A nanobody against Peptidase M15

The surface this nanobody covers on Peptidase M15, from Actinomycetes, is made mostly of loops. One offers proline, valine and glycine, while its neighbors are polar and charged.

Target sequence: MAGDQFLNATLEVKRKFIRRKAGEMGLTVTSEYRNDPNSFHGKNRAIDVAGAPAAMARFFRAFEPLAREKKGVRELFYDPVGAWDNFQRIPPVGGHSDHVHIAFDPPPTSS

Starting nanobody: QVQLQESGGGLVQPGGSLRLSCAASGTPLSTEFLGWYRQAPGKERELVASIYRGTKTYYAESVEGRFTISRDNVKNTLYLQMNSLKPEDTAMYYCRDGARGSWGQGTQVTVSS

Folding the sequences together gives this model.
């Protein structure tokens, strides 16, 4: 899915795409919704995936352009490889050595 | 304009203590990610401590057992209690809130005799 297609996709389409990419890489979805108010998981805008370290690294790198280029990935965390938060590369956030966290935005609205 | 404001740094002797504060304005502190980072001269900024998903805390190995991260939702403030300070803890300390997308100005901690 091209960057603009992901950016403009609904949250449901984004979740389906992320789940499909995880499955293609042999990763298991370990979390989507949590009862955590004011969190992306609590807003059903985040997915955690886990599996072999090489597969998690590939998943991170596959989504990295969408975080870097402001194409709908708000957070992308995997301590061994890196972290993206609000479209900025930041130091690793901790607690993400055994999974990859991805958070995503709803499509932009016209005003 | 300033959404996160760090304070509480200063000059202390080895073995001393400091409590850093990160006051947030506008919206509540994020329940997804809150963190303290530090940057020593000539080094890259590094994670010191974080709160993930509201209650899960993580610490850099170099500060484990000496530093404690906490939050006060009434004051909308993130804290870092730093005990048993060492010269190698000398750095500019920054907070980050995953919901805000920016760094504060930082607060200087200097541990020296």
């Amino acid at each position: 899915m091209a960057g603009d297609q992901f950016l403009n996709a609904t949250l449901e389409v984004k979740r389906k795409f992320i789940r499909r990419k995880a499955g293609e890489m042999g990763l298991t979805v370990t979390s989507e919704y949590r009862n955590d108010p004011n969190s992306f998981h609590g807003k059903n805008r985040a997915i955690d995936v886990a599996g072999a370290p090489a597969a998690m690294a590939r998943f991170f790198r596959a989504f990295e352009p969408l975080a870097r280029e402001k194409k709908g990935v708000r957070e992308l965390f995997y301590d061994p490889v890196g972290a993206w938060d609000n479209f900025q590369r930041i130091p690793p956030v901790g607690g993400h050595s055994d999974h990859v966290h991805i958070a995503f935005d709803p499509p932009p609205t016209s005003s | 304009q300033v959404q996160l404001q760090e304070s509480g740094g200063g000059l202390v002797q080895p073995g001393g203590s400091l409590r850093l504060s990160c006051a947030a304005s506008g919206t509540p502190l994020s329940t997804e990610f809150l963190g303290w980072y530090r940057q020593a001269p000539g080094k890259e900024r590094e994670l010191v401590a974080s709160i993930y998903r509201g209650t899960k805390t993580y610490y850099a190995e170099s500060v484990e057992g000496r530093f404690t991260i906490s939050r006060d939702n009434v004051k909308n403030t993130l804290y870092l209690q730093m005990n048993s300070l060492k010269p190698e803890d000398t750095a500019m300390y920054y907070c980050r809130d995953g919901a805000r997308g920016s760094w504060g100005q930082g607060t200087q901690v200097t541990v020296s005799s």

Residues are numbered sequentially along each chain, without an antibody numbering scheme. All structures and outcomes here are computed predictions, and none comes from an assay.

At the start, the binder's framework and CDR2 lie against the target loop from I90 to H96, CDR1 reaches target N38 and H101, and CDR3 meets target D85 and Q88. Every mutation is in the binder, and each mutant is made from, and compared with, the best design so far.

The first mutant combines S50→L, R53→K and K56→Y in CDR2. S50 hydrogen-bonds to the backbone of target V93, R53 pairs with target D48 beside the like-charged R34, and K56 has no steady partner. Together, the mutations render the binder much less sticky in the prediction. No reliable pose emerges. Leucine cannot replace the serine's hydrogen bond, which may be part of the cause.

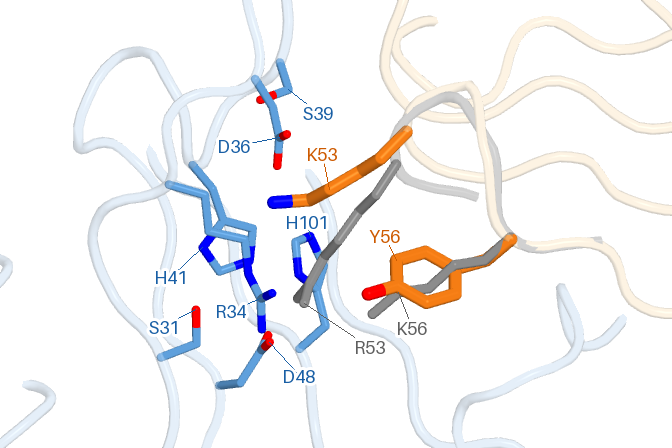
R53→K and K56→Y overlaid on the earlier pose near target R34 and D48, with old side chains gray, new ones orange and target residues blue. Dashes in these pictures mark polar contacts in a single prediction; some don't hold up in repeat predictions, and the text doesn't count them.

Y58→K replaces a CDR2 ring that rests on target G94 and G95. When it is applied, predicted contact with the target weakens. The binder's placement becomes uncertain. Glycines leave the backbone exposed, and a flat ring probably covers it better than a flexible, charged chain.

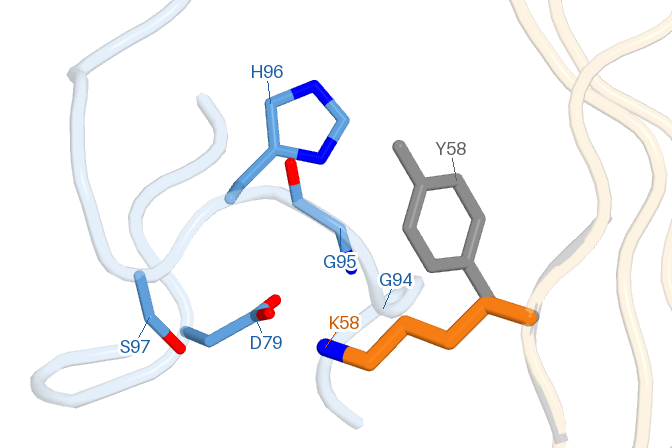
Y58→K overlaid on the earlier pose near target G94 and G95.

Next come Y52→T, Y58→L and G98→A. Y52 leans on target H96, Y58 covers the target's glycines, and G98 in CDR3 grazes target E75, D85 and N86. The trio makes predicted binding weaker. There is no trustworthy pose to inspect, though losing both rings plausibly leaves the target loop poorly covered.

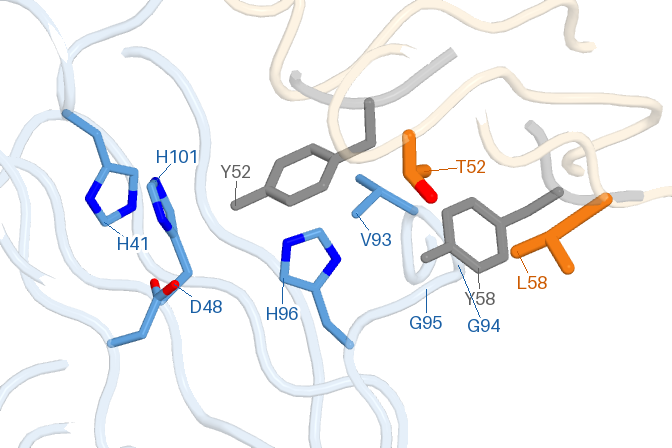
Y52→T and Y58→L near target G94, G95 and H96.

The changes now are T31→E, F33→S and R96→G. In CDR1, T31 hydrogen-bonds to the backbone of target N38 and F33 touches V93. In CDR3, R96 forms a salt bridge with target D85, bonds to Q88 and lies against I90. The modelled hold becomes far looser. With several attachments altered and no settled pose, the blame cannot be divided.

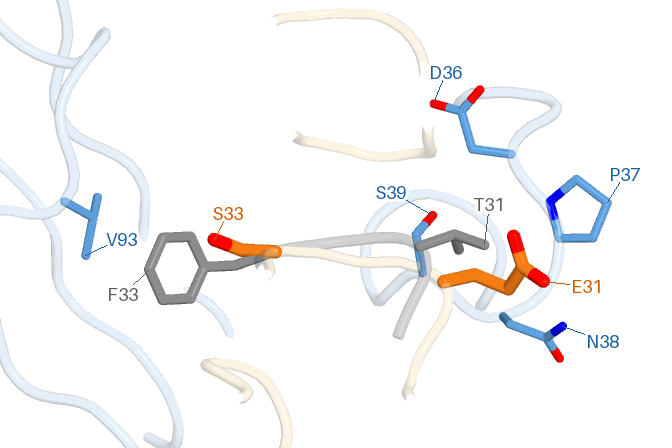
T31→E and F33→S overlaid on the earlier pose near target N38 and V93.

R96→F and G101→F replace that same arginine and a CDR3 glycine that skims target D85, N86 and Q88. They render the binder far less sticky in the model. No dependable pose results. Phenylalanine offers neither charge nor hydrogen bonds, so it probably suits this polar patch badly.

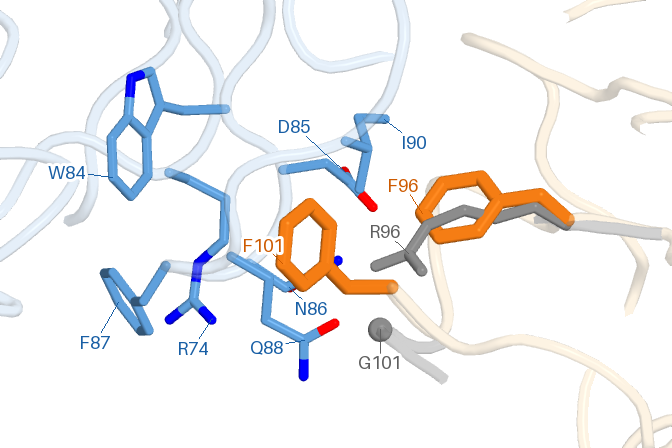
R96→F and G101→F overlaid on the earlier pose near target D85, N86 and Q88.

Consider S30→Q, E32→D and R100→Y. S30 brushes target N38, E32 rests on target H101, and R100 hardly reaches target N86. With these applied, contact should strengthen. D32 forms a salt bridge with target R34 and bonds to the F40 backbone, despite lying near the acidic E75. Y100 meets target R74, while Q30 makes only glancing contact. The unchanged F33 gains target F77, and A99 gains F40 and E75. The shorter acid may fit its site better, although no mutation is isolated. All three are carried forward.

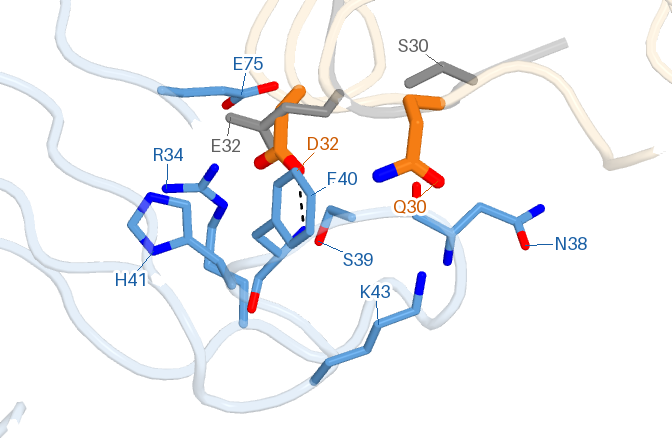
E32→D and S30→Q near target R34, N38, S39 and F40.

S50→R and Y58→G alter the residues touching the target's V93 backbone and G94. They make computed binding much weaker. The complex has no clear pose. Arginine may crowd the serine's site, while glycine leaves nothing to cover the loop.

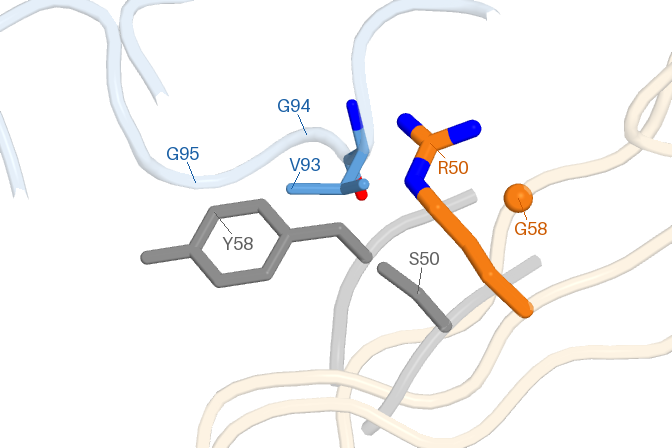
S50→R and Y58→G near target V93, G94 and G95.

The next changes are F33→Y, A99→G and Y100→N. F33 touches target F77 and V93, A99 touches F40 and bonds through its backbone to E75 and D85, and Y100 lies against R74. The predicted effect is a tighter hold. Y33 keeps the ring's contacts and G99 the backbone bonds, while N100 only grazes target N86. Binder T31 gains target D36 and D32 gains a bond to S39, though some nearby contacts disappear. These shifts do not clearly explain the gain. This becomes the best design so far.

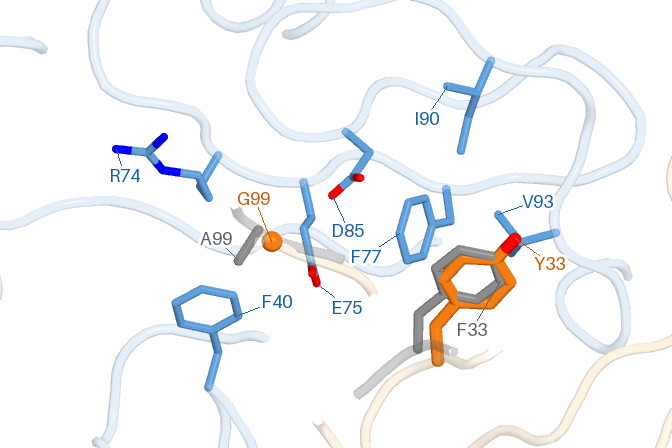
A99→G and F33→Y near target F40, E75, F77 and V93.

Y33→D puts an acid in place of the ring against target F77 and V93. It renders the binder much less sticky, as modelled. No convincing pose remains, probably because a small, charged group is a poor partner for these greasy side chains.

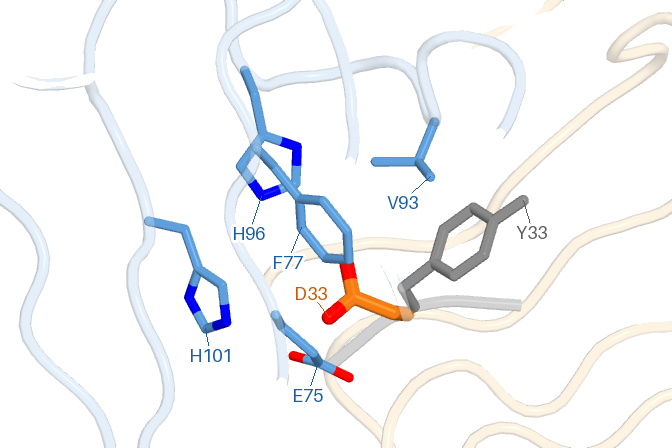
Y33→D near target E75, F77 and V93.

T31→G removes a side chain that nestles against target D36 and N38 and hydrogen-bonds to both. When it is applied, contact should weaken sharply. G31 has no lasting contact, and binder Q30 loses target F40. The threonine appears to steady this stretch of CDR1.

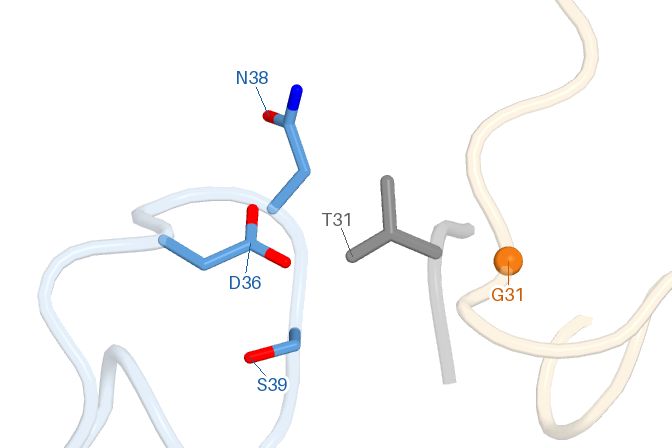
T31→G near target D36, N38 and S39.

Now take D32→N, Y58→I and G101→W. D32 engages target R34, S39 and F40, Y58 covers G94, and G101 lightly touches D85 and N86. The combination makes predicted binding far weaker. The pose is unresolved, so the lost charge, the lost ring and the added bulk all remain suspects.

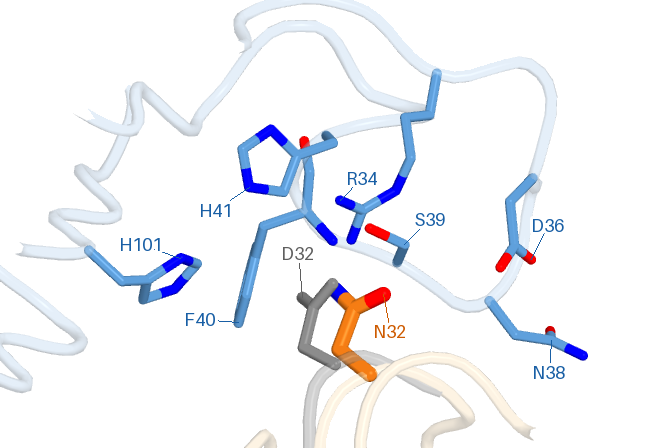
D32→N overlaid on the earlier pose near target R34, S39 and F40.

The changes Y52→Q, R96→I and G101→L affect a ring on target G95 and H96, the arginine paired with D85, and the glycine near N86. The expected hold is much looser. No reliable pose is found. Losing the salt bridge is a plausible cause, but R96 is never changed alone.

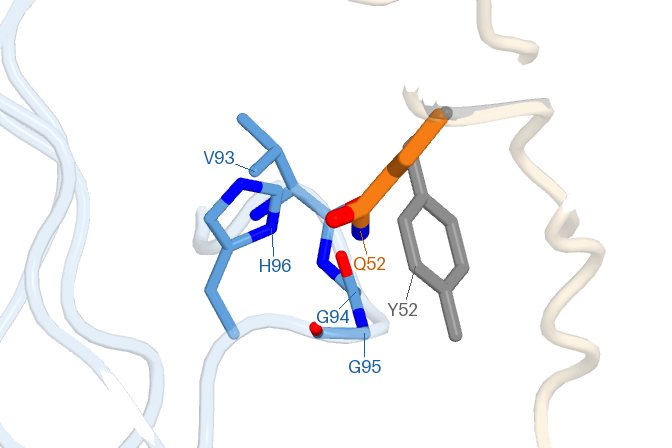
Y52→Q overlaid on the earlier pose near target G95 and H96.

T31→W and D32→N replace the neighbors that grip the target loop from R34 to F40. They render the binder far less sticky in the prediction. Its position is again uncertain. Tryptophan is probably too large for the threonine's niche, and asparagine cannot form the salt bridge.

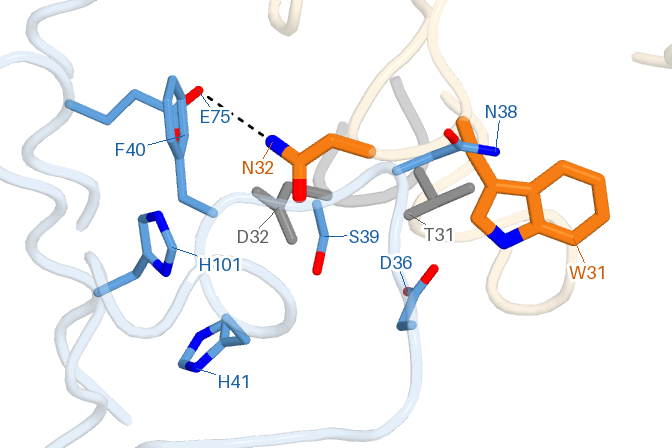
D32→N and T31→W near target D36, N38, S39 and F40.

T31→I keeps the branched shape of the residue bonded to target D36 and N38 but drops its hydroxyl. With it applied, contact should weaken greatly. I31 still touches N38, but the hydrogen bonds vanish, and binder D32 loses its salt bridge to R34 and its bond to S39. Together with the glycine result, this suggests that the hydroxyl matters and helps position the neighboring acid.

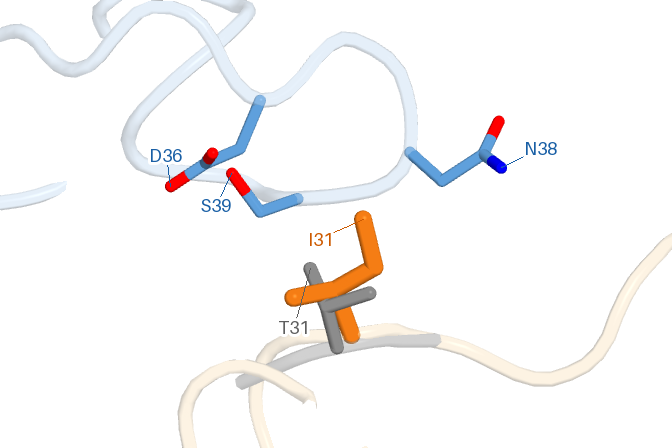
T31→I near target D36, N38 and S39.

Q30→V and G99→Y change a residue resting on target F40 and one whose backbone bonds to E75 and D85. They make modelled binding much weaker. V30 only brushes target N38. Y99 reaches target F40 and K43 but gives up the backbone bonds, while binder Y33 loses F77 and R96 loses its bond to Q88. The added ring may push CDR3 out of place.

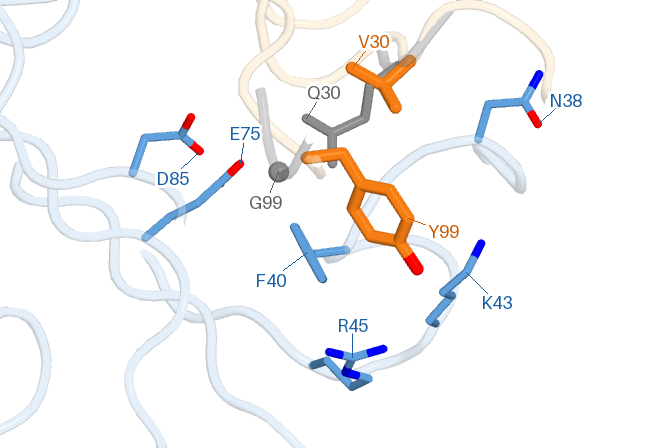
G99→Y and Q30→V near target F40, K43, E75 and D85.

The change Y33→F removes the hydroxyl from the ring against target F77 and V93. The predicted hold is tighter. F33 keeps both contacts, and binder D32 regains target H101. A purely nonpolar ring seems to suit this site, so the earlier gain that included F33→Y probably came from its companion mutations. F33 is carried forward.

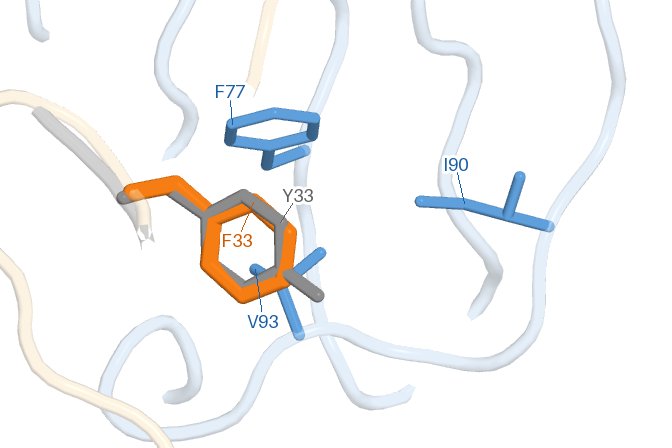
Y33→F near target F77, I90 and V93.

R53→N comes with N100→Y. R53 pairs with target D48 and touches H99 but sits near the positive R34, while N100 has no steady partner. The pair renders the binder stickier in the model. N53 rests against R34, and Y100 lies on target F40 and R74, bonding to target R45 and, through its backbone, to N86. Relief of charge repulsion and the broader CDR3 contact could both contribute. Both mutations are kept.

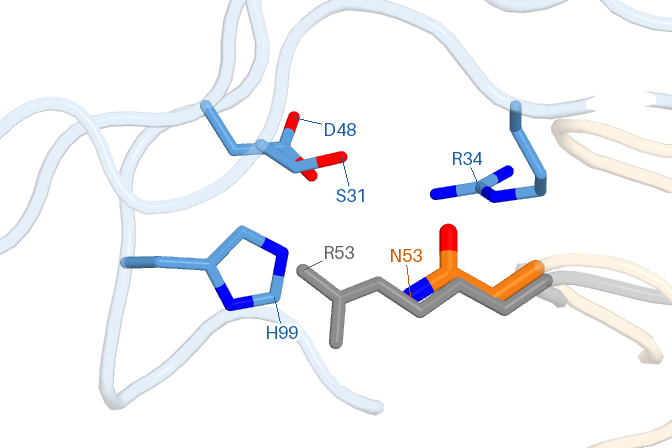
R53→N near target R34, D48 and H99.

G54→D adds an acid at a CDR2 position that just skims target D36. When it is applied, contact should persist essentially unchanged. D54 sits near the like-charged D36, while binder T31 gains a bond to the target's S39 backbone, and the two effects may offset each other. G54 stays.

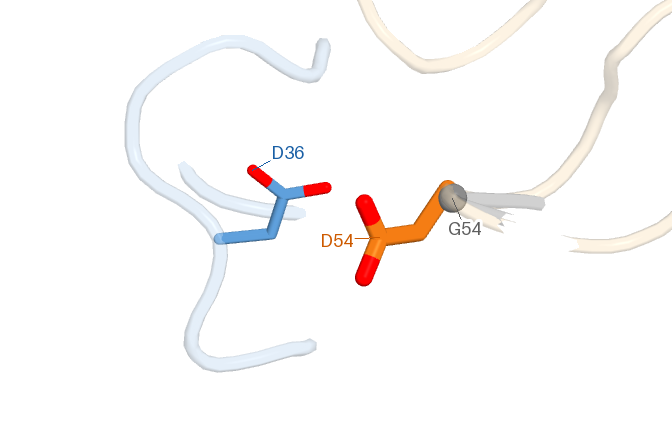
G54→D near target D36.

Y100→K, G101→M and S102→I alter CDR3. Y100 engages target F40, R45, R74 and N86, G101 bonds to N86 through its backbone, and S102 has no regular contact. The set makes predicted binding much weaker. M101 keeps the backbone bond and I102 reaches target Q88, but K100 only grazes N86. The ring's contacts are gone, and lysine is probably unwelcome near the target's arginines.

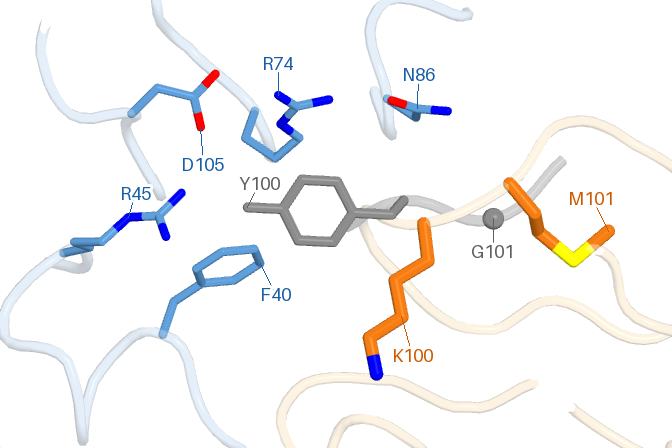
Y100→K and G101→M near target F40, R45, R74 and N86.

The best design overall carries S30→Q, E32→D, R53→N, A99→G and R100→Y. It is predicted to bind far better than the starting nanobody, with a confidently modelled interface.

Final nanobody: QVQLQESGGGLVQPGGSLRLSCAASGTPLQTDFLGWYRQAPGKERELVASIYNGTKTYYAESVEGRFTISRDNVKNTLYLQMNSLKPEDTAMYYCRDGGYGSWGQGTQVTVSS

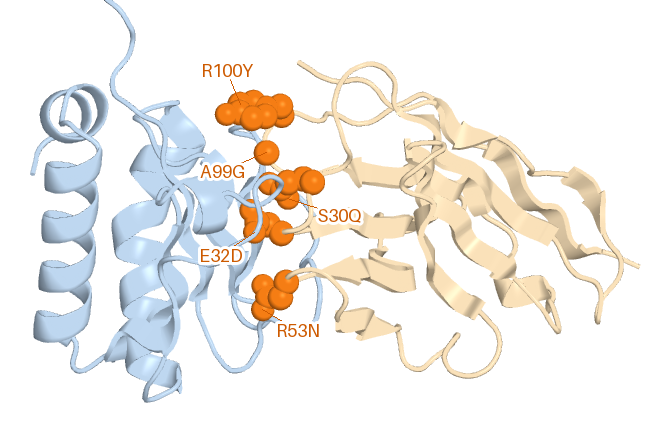
The final complex, with the target pale blue, the binder pale orange and side chains that differ from the start shown as orange spheres.

For this target, the predictions favor a small hydroxyl-bearing residue at binder position 31 for target D36 and N38, and a nonpolar ring at 33 for F77 and V93. They also favor tyrosine over lysine at 58, against target G94. Single mutations support these preferences. The binder's framework residues Y37, R45, L47 and W103 also hold the target's I90 to V93 stretch, but are untested.

From combined mutations, and so less certainly, the predictions favor aspartate at binder position 32 for target R34 and arginine at 96 for D85. They also favor serine at 50 for the V93 backbone, tyrosine at 52 for H96, a neutral residue at 53 beside R34, glycine at 99 near E75, and tyrosine at 100 for F40 and R74. They disfavor removing the hydroxyl at 31, putting an acid at 33, stripping the CDR2 rings, giving up the salt bridges at 32 and 96, and adding bulk at 50, 99 or 101.